# Designing a minibinder for a bacterial DUF59 domain-containing protein

Target sequence: MSEEKKSDAQEITVETVREALRAVMDPELHLDVITLGLIESIDLEAEPVDVKMLLTTPFCPYGPWLVQQVKDVAEHACGRAVKVEVLPKQWSPEMMEDPSLLGFF

Starting binder sequence: GYFYEDPDFLELARNFEKYSREELIRRMMRIIYRFMRENGIDEGYTEKEIYNMAIVEVIRIRNLYEEIMRAAQ

This is the structural model for those sequences.
């Protein structure tokens, strides 16, 4: 029983949430969290929605603020409660979409 | 301590243009190693991980320096 769907409404997928998260900027590197590769995973089947992320260094005083921005934007994008977990994994430039965007290489 | 108040970090930030890229990274790695040791946060990070942290901090200094230069126009 398959229905042909024509819809102007955007379906919520991991990809749509990731694109929304491009609005979340790292205030010190001036790049968004998706470009930097800081969003490790988004689990839409969890309740609350589970987002796992990294921070670029352990020293950054903006870490808690950035985590809250990720939570808020993801919640707005999916319309559901979101839990964000910061992983102990250390970020590296190779995790970026394009490491040359750091402007250092 | 607070990493961004470290006198050697501040000296590096104030004198950013005096150092080559290699020297900036080398000095930043030393500051990071020292800070971690003094604050008990050396959790067995590899040299590559410390290098990557140093890259981030050098970029942070560059961005701050450029902001200061724009404001001084």
């Amino acid at each position: 029983m398959s229905e042909e769907k024509k819809s102007d409404a955007q379906e919520i997928t991991v990809e749509t949430v990731r694109e929304a998260l491009r609005a979340v900027m790292d205030p010190e590197l001036h790049l968004d969290v998706i470009t930097l590769g800081l969003i490790e995973s988004i689990d839409l089947e969890a309740e609350p929605v589970d987002v796992k992320m990294l921070l670029t260094t352990p020293f950054c005083p903006y870490g808690p603020w950035l985590v809250q921005q990720v939570k808020d934007v993801a919640e707005h994008a999916c319309g559901r409660a979101v839990k964000v977990e910061v992983l102990p994994k250390q970020w590296s430039p190779e995790m970026m979409e394009d490491p040359s965007l750091l402007g250092f290489f | 301590g607070y990493f961004y108040e470290d006198p050697d970090f501040l000296e590096l930030a104030r004198n950013f243009e005096k150092y080559s890229r290699e020297e900036l990274i080398r000095r930043m790695m030393r500051i990071i190693y020292r800070f971690m040791r003094e604050n008990g946060i050396d959790e067995g990070y590899t040299e590559k991980e410390i290098y990557n942290m140093a890259i981030v901090e050098v970029i942070r200094i560059r961005n701050l320096y450029e902001e200061i230069m724009r404001a001084a126009q």

All structures and effects on binding described here come from computation, not measurement.

## Contacts around the target's Phe59 and Phe104

In the starting binder, Phe35 rests on the target's Phe59, Asn52 lies against its Ser92 and Pro93, and Glu57 hydrogen-bonds to its Thr57. Can Phe35 to Val, Asn52 to Ile and Glu57 to Thr together be regarded as beneficial?

No, they are predicted to be detrimental, and the starting design remains the incumbent, the best so far. The complex can no longer be modelled with confidence, so neither new contacts nor an individual culprit can be identified.

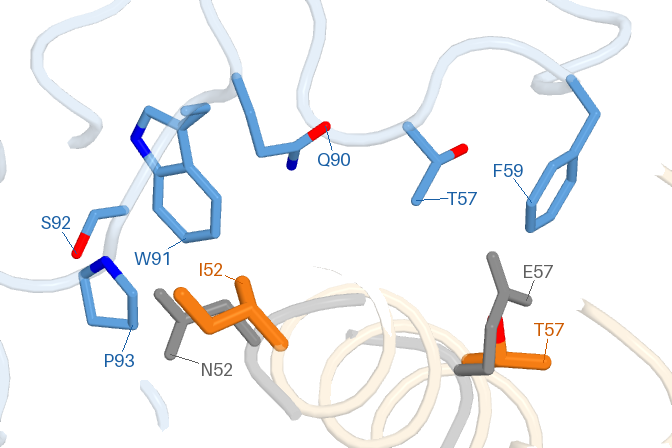
Asn52 to Ile and Glu57 to Thr near the target's Thr57, Ser92 and Pro93, with old side chains gray, new ones orange and target residues blue. Each close-up shows one of several predicted models, with close polar atoms joined by dashes; only those that persist from model to model count as bonds in the text.

Binder Arg21 and Ile25 touch the target's Phe104, with Arg21 also hydrogen-bonding to its backbone, while binder Lys48 forms a salt bridge with target Glu94. Do Arg21 to Asn, Ile25 to Leu and Lys48 to Glu amount to a gain, a loss or neither?

A predicted gain, and all three are kept. Asn21 and Leu25 still touch Phe104, but the hydrogen bond and salt bridge go, as does binder Arg60's bridge to target Glu28. Those polar links appear dispensable, though the contacts do not explain the gain.

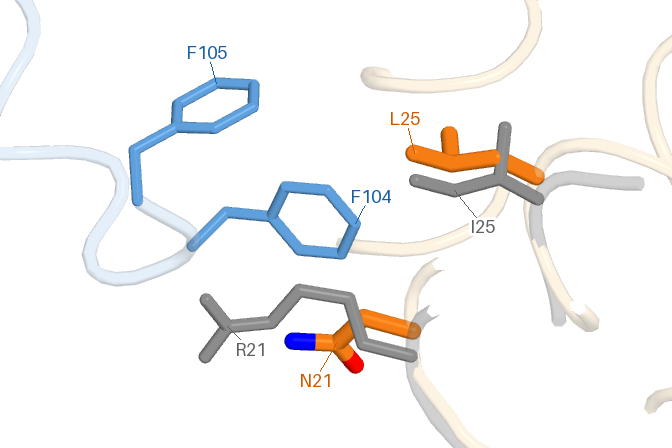
Arg21 to Asn and Ile25 to Leu beside the target's Phe104 and Phe105.

Binder Val56 sits among the target's Leu29, Thr56, Thr57 and Trp91. Should one worry about Val56 to Met?

Yes, binding is predicted to worsen, so valine stays. Methionine touches the same residues, and binder Arg60 even gains polar links to target Glu28 and Thr56. This site probably suits a compact side chain better than a long, flexible one.

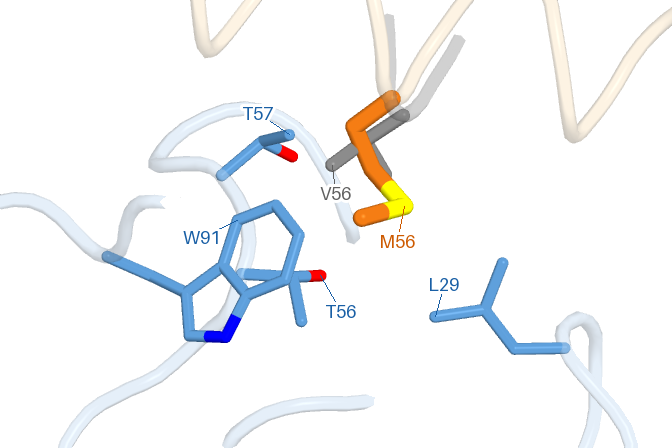
Val56 to Met among the target's Leu29, Thr56, Thr57 and Trp91.

Ile32, in the binder's second helix, packs against target Phe59. Is Ile32 to Pro affinity-enhancing, affinity-reducing or affinity-neutral?

Affinity-reducing in the prediction, and it is dropped. Proline makes no lasting contact, and binder Tyr4 also leaves Phe59. Lacking a backbone amide hydrogen, proline may distort the helix as well as remove a hydrophobic contact.

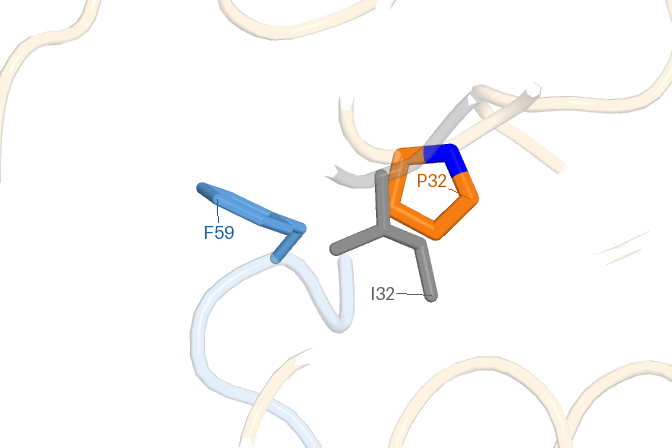
Ile32 to Pro beside the target's Phe59.

## The binder's third helix and the loop before it

Binder Ile59 presses against the target's Leu29, Leu102 and Phe104. Is binding impaired by Ile59 to Ala?

Not at all; predicted binding is enhanced, and this variant becomes the incumbent. Alanine only grazes those residues, but binder Ile55 now reaches Leu102 and Phe104, and binder Glu57 meets target Phe59. Removing bulk may let the helix settle more favorably, despite a couple of lost contacts elsewhere.

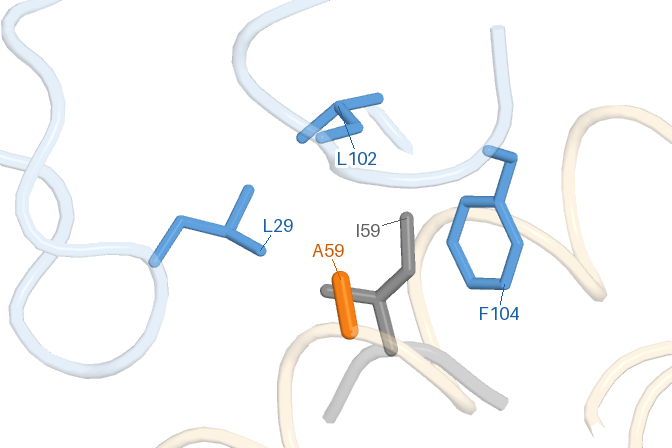
Ile59 to Ala near the target's Leu29, Leu102 and Phe104.

Binder Glu49 lies against target Gln90. Can Glu49 to Asp be considered beneficial?

Yes, it is predicted to help and is carried forward. Aspartate keeps the charge and the Gln90 contact with a shorter side chain, while binder Val56 loses touch with target Thr57. The contacts offer no clear reason for the improvement.

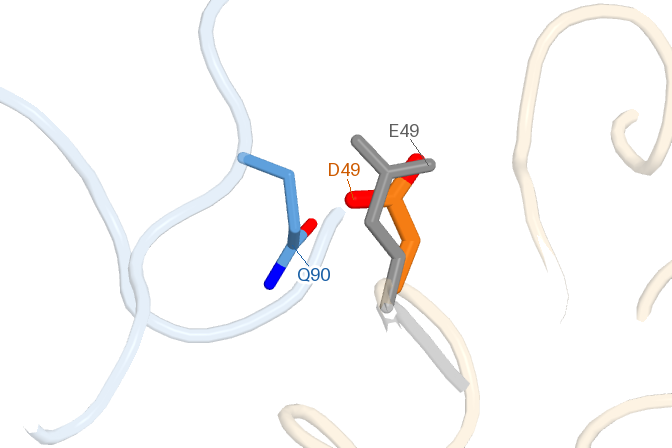
Glu49 to Asp beside the target's Gln90.

Tyr45, in a binder loop, rests on target Pro58. Is Tyr45 to Gln a gain, a loss or neutral?

A predicted loss, so tyrosine stays. Glutamine leaves Pro58 and just brushes target Gln90, and binder Arg60 loses its hold on target Tyr62. Aromatic rings pack well against proline, which a flexible amide probably cannot match.

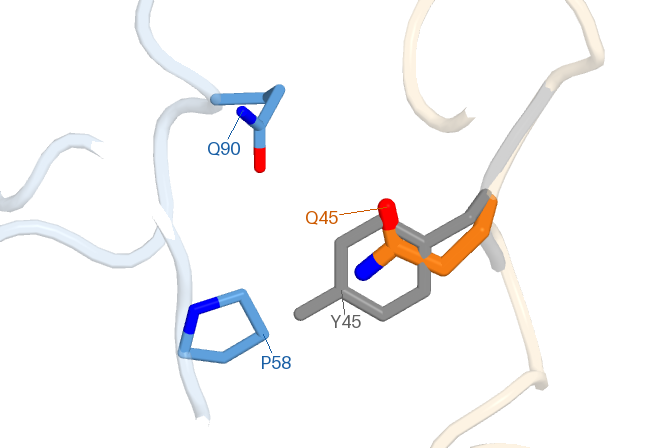
Tyr45 to Gln near the target's Pro58 and Gln90.

Binder Ile55 touches the target's Leu102 and Phe104. Is there cause for concern in Ile55 to Phe?

Yes, binding is expected to weaken, and the incumbent stands. The ring keeps both contacts and adds target Pro93, while binder Arg60 stops packing against target Tyr62. Extra bulk may shift the helix, and reaching more residues need not mean a better fit.

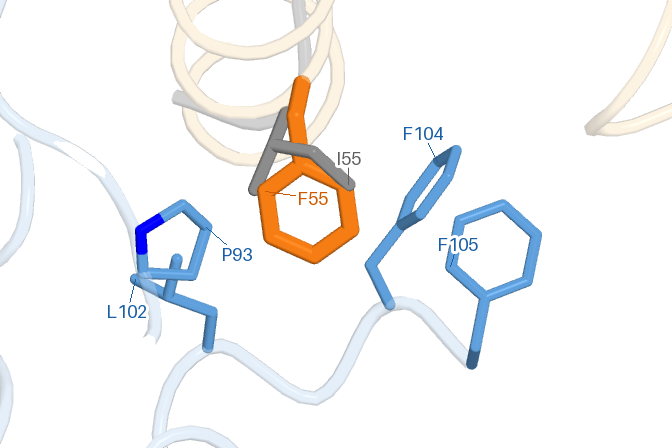
Ile55 to Phe among the target's Pro93, Leu102, Phe104 and Phe105.

Binder Asn63 hydrogen-bonds to the backbone of the target's Glu28 and Leu29. Does Asn63 to Arg enhance affinity, reduce it or leave it alone?

It is predicted to be about neutral and is not adopted. Arginine packs against Leu29 and bonds to the backbone there and at target Leu101, apparently trading one useful arrangement for another.

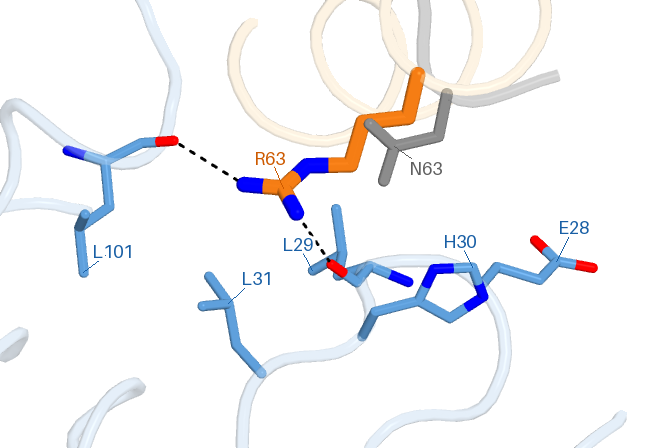
Asn63 to Arg near the target's Glu28, Leu29, His30 and Leu101.

Binder Ile41 has no stable partner, and Met53 touches the target's Thr57, Pro58 and Gln90. Binder Arg60 forms salt bridges with the target's Asp26 and Glu28, hydrogen-bonds to its Thr56 and Tyr62, and packs against its Leu29 and Tyr62. Is binding impaired by combining Ile41 to Met, Met53 to Ile and Arg60 to Ile?

No, it is predicted to improve, and all three enter the incumbent. Met41 reaches target Phe59, as does binder Met36. Ile53 touches Pro58, Phe59 and Gln90, while Ile60 simply rests on Glu28. Fuller hydrophobic cover of Phe59 may outweigh the lost polar network, but no single replacement can be credited.

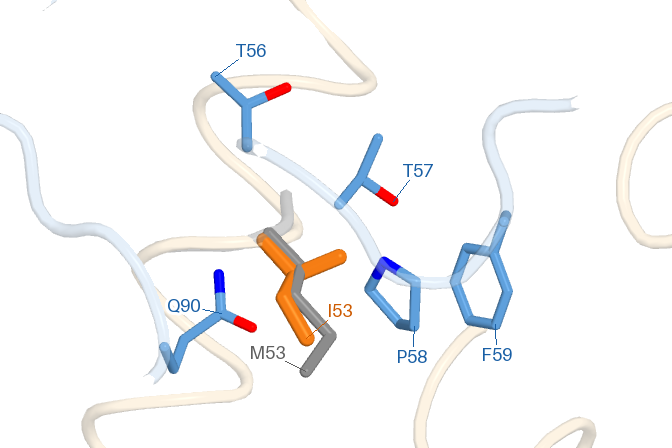
Met53 to Ile beside the target's Thr57, Pro58, Phe59 and Gln90.

Binder Glu66 has no consistent contact with the target. Can Glu66 to Arg be regarded as beneficial?

No, it is inconsequential in the prediction, and glutamate stays. Arginine finds no partner either, which probably explains why reversing the charge matters so little.

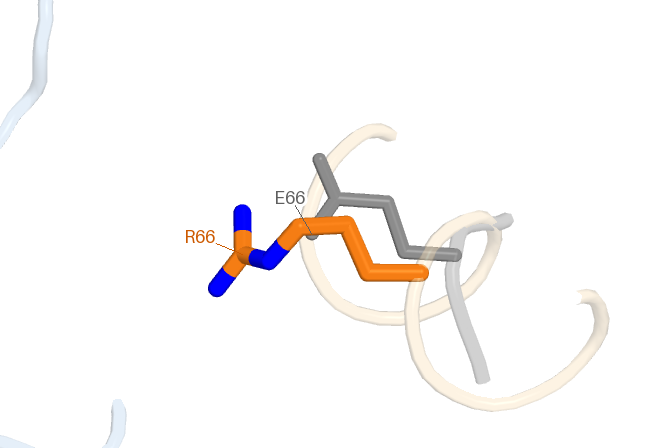
Glu66 to Arg, with no target residue close enough to be drawn.

Binder Ile53 fits against the target's Pro58, Phe59 and Gln90. Does Ile53 to Asn count as a gain, a loss or neither?

A computed loss, so isoleucine is retained. Asparagine only skims the target's Thr56, Thr57 and Pro58. A small polar group seems a poor substitute for hydrophobic packing here.

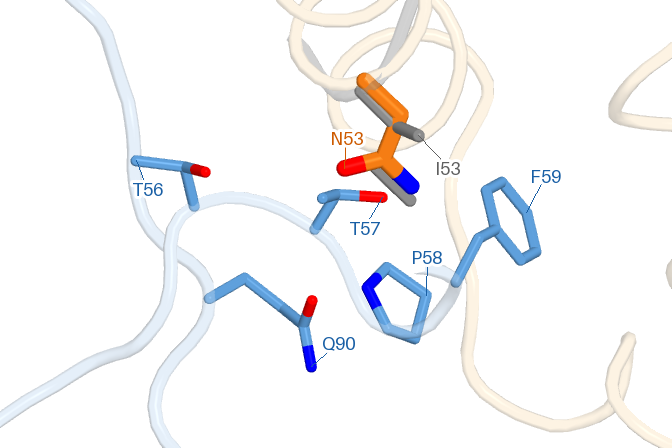
Ile53 to Asn near the target's Thr56, Thr57, Pro58, Phe59 and Gln90.

Binder Val58 touches target Phe104. Should one be uneasy about Val58 to Ile?

No, it seems to leave predicted binding alone, and the incumbent is unchanged. Isoleucine keeps the contact, suggesting room for an extra carbon but no reward for it.

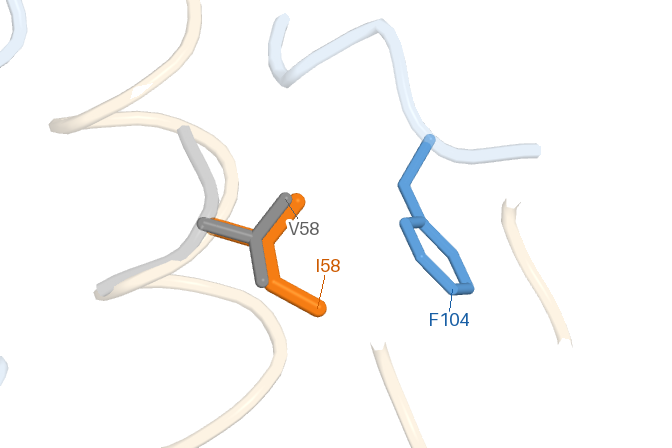
Val58 to Ile beside the target's Phe104.

## Contacts across the binder's face

Binder Phe3 and Ile32 both meet target Phe59, while Asn63 bonds to the backbone of target Glu28 and touches target His30. What is the effect on affinity of Phe3 to Ile, Ile32 to Val and Asn63 to Arg?

The combination is predicted to reduce it and is set aside. Ile3 and Val32 still touch Phe59, and Arg63 packs against target Leu29 and hydrogen-bonds to His30. However, binder Tyr4 leaves Phe59, and binder Glu57 loses its bond to target Thr57. Since Arg63 alone was neutral in an earlier incumbent, thinner packing around Phe59 is a plausible, unproven cause.

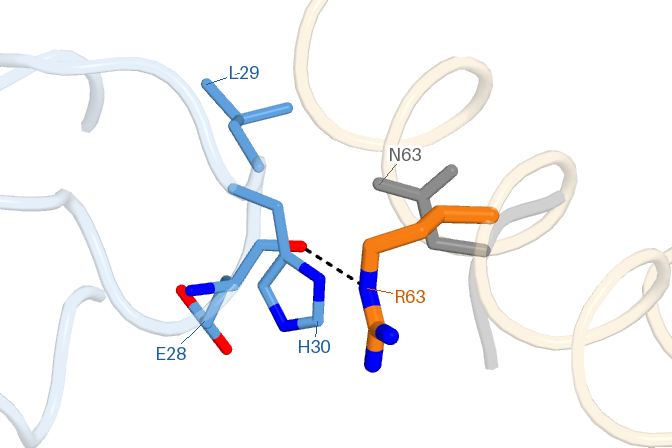
Asn63 to Arg beside the target's Glu28, Leu29 and His30.

Binder Asn21 touches target Phe104 and bonds to the backbone of target Gly103. Binder Met36 meets the target's Phe59, and Ile53 its Pro58, Phe59 and Gln90. Is binding impaired by Asn21 to Arg, Met36 to Leu and Ile53 to Met?

Yes, the prediction is that it suffers, and none is kept. Arg21 touches Phe104 and bonds to its backbone, and Leu36 retains Phe59. Met53 touches target Thr57 and Pro58 but gives up Phe59 and Gln90, which may contribute, although the three effects cannot be separated.

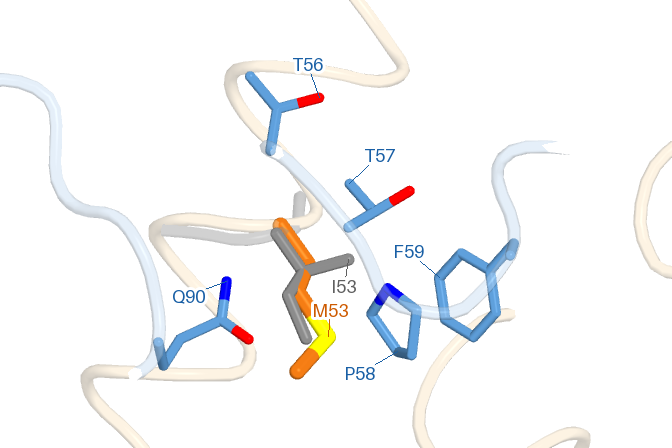
Ile53 to Met near the target's Thr56, Thr57, Pro58, Phe59 and Gln90.

Lys18, in the binder's first helix, makes no sustained target contact. Can Lys18 to Arg be called beneficial?

No, it makes little predicted difference, and lysine stays. Arginine keeps the charge and also lacks a partner. Binder Asn21 loses its bond to target Gly103 at no evident cost.

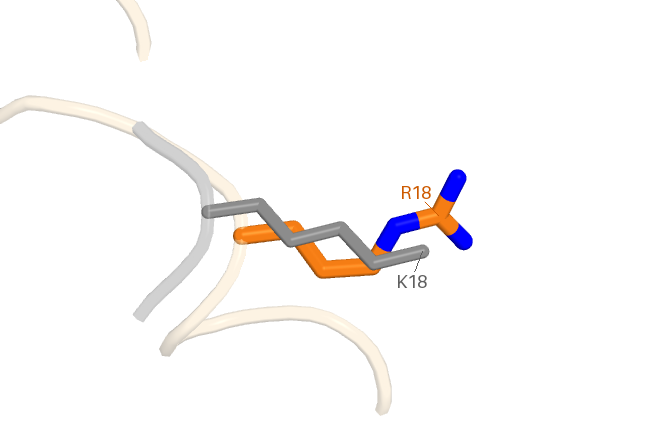
Lys18 to Arg, with no target residue near enough to be drawn.

Binder Phe3 rests on target Phe59. Binder Arg62 bonds to the backbone of the target's Leu102, and Asn63 to that of its Glu28 while touching its His30. Are Phe3 to Leu, Arg62 to Glu and Asn63 to Arg jointly a gain, a loss or neutral?

A predicted loss, and the incumbent holds. Leu3 keeps Phe59, and Arg63 bonds to the backbone of the target's Leu29, Leu101 and Leu102, but Glu62 hardly reaches Leu102. Glutamate cannot donate a hydrogen bond as arginine does, so it may be responsible, as may the loss of the Phe3 ring.

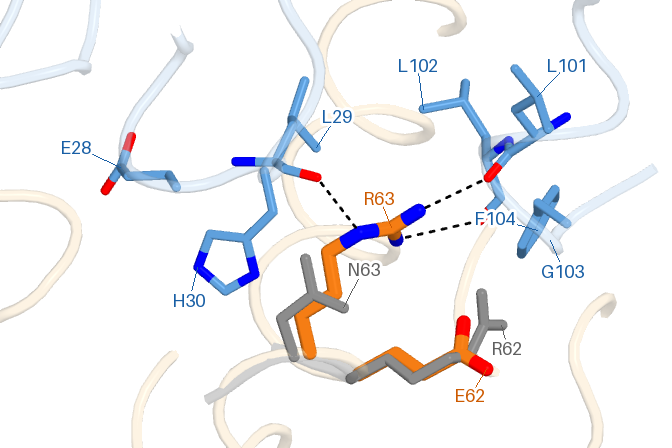
Arg62 to Glu and Asn63 to Arg near the target's Glu28 to His30 and Leu101 to Phe104.

## What the target wants from a binder

The best design carries Asn21, Leu25, Met41, Glu48, Asp49, Ile53, Ala59 and Ile60. Its predicted binding is far better than the starting design's, and its interface is modelled with confidence.

Best binder sequence: GYFYEDPDFLELARNFEKYSNEELLRRMMRIIYRFMRENGMDEGYTEEDIYNIAIVEVAIIRNLYEEIMRAAQ

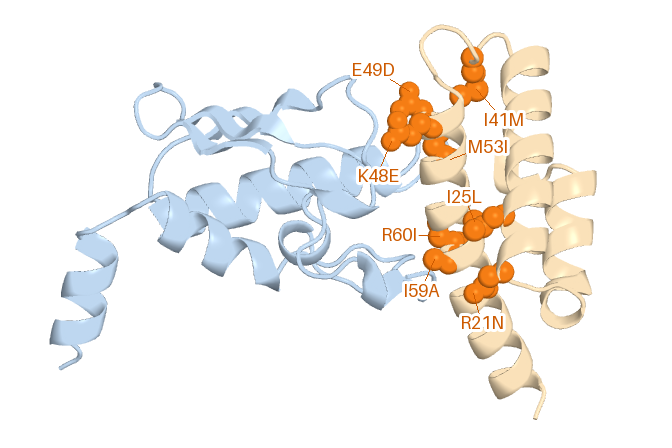
The whole final complex, with the target pale blue, the binder pale orange and side chains that differ from the start as orange spheres.

The predictions favor a hydrophobic cradle for the target's Pro58 and Phe59, built from binder Phe3, Tyr4, Ile32, Phe35, Met36, Met41, Tyr45 and Ile53. Around the target's Phe104, they favor moderately sized side chains such as binder Leu25, Ile55 and Val58. Compact residues suit the middle of the third helix, with valine at binder position 56 and alanine at 59.

Polar contacts complete the modelled interface: binder Asp49 meets target Gln90, and binder Glu57, Arg62 and Asn63 hydrogen-bond to the target's Thr57, Leu102 backbone and Glu28 backbone, respectively. Salt bridges from binder positions 48 and 60 appear unnecessary, and the replacements tried at 18 and 66 change little.

The predictions argue against added bulk at binder positions 55, 56 and 59, proline at 32, and polar amides in place of Tyr45 or Ile53.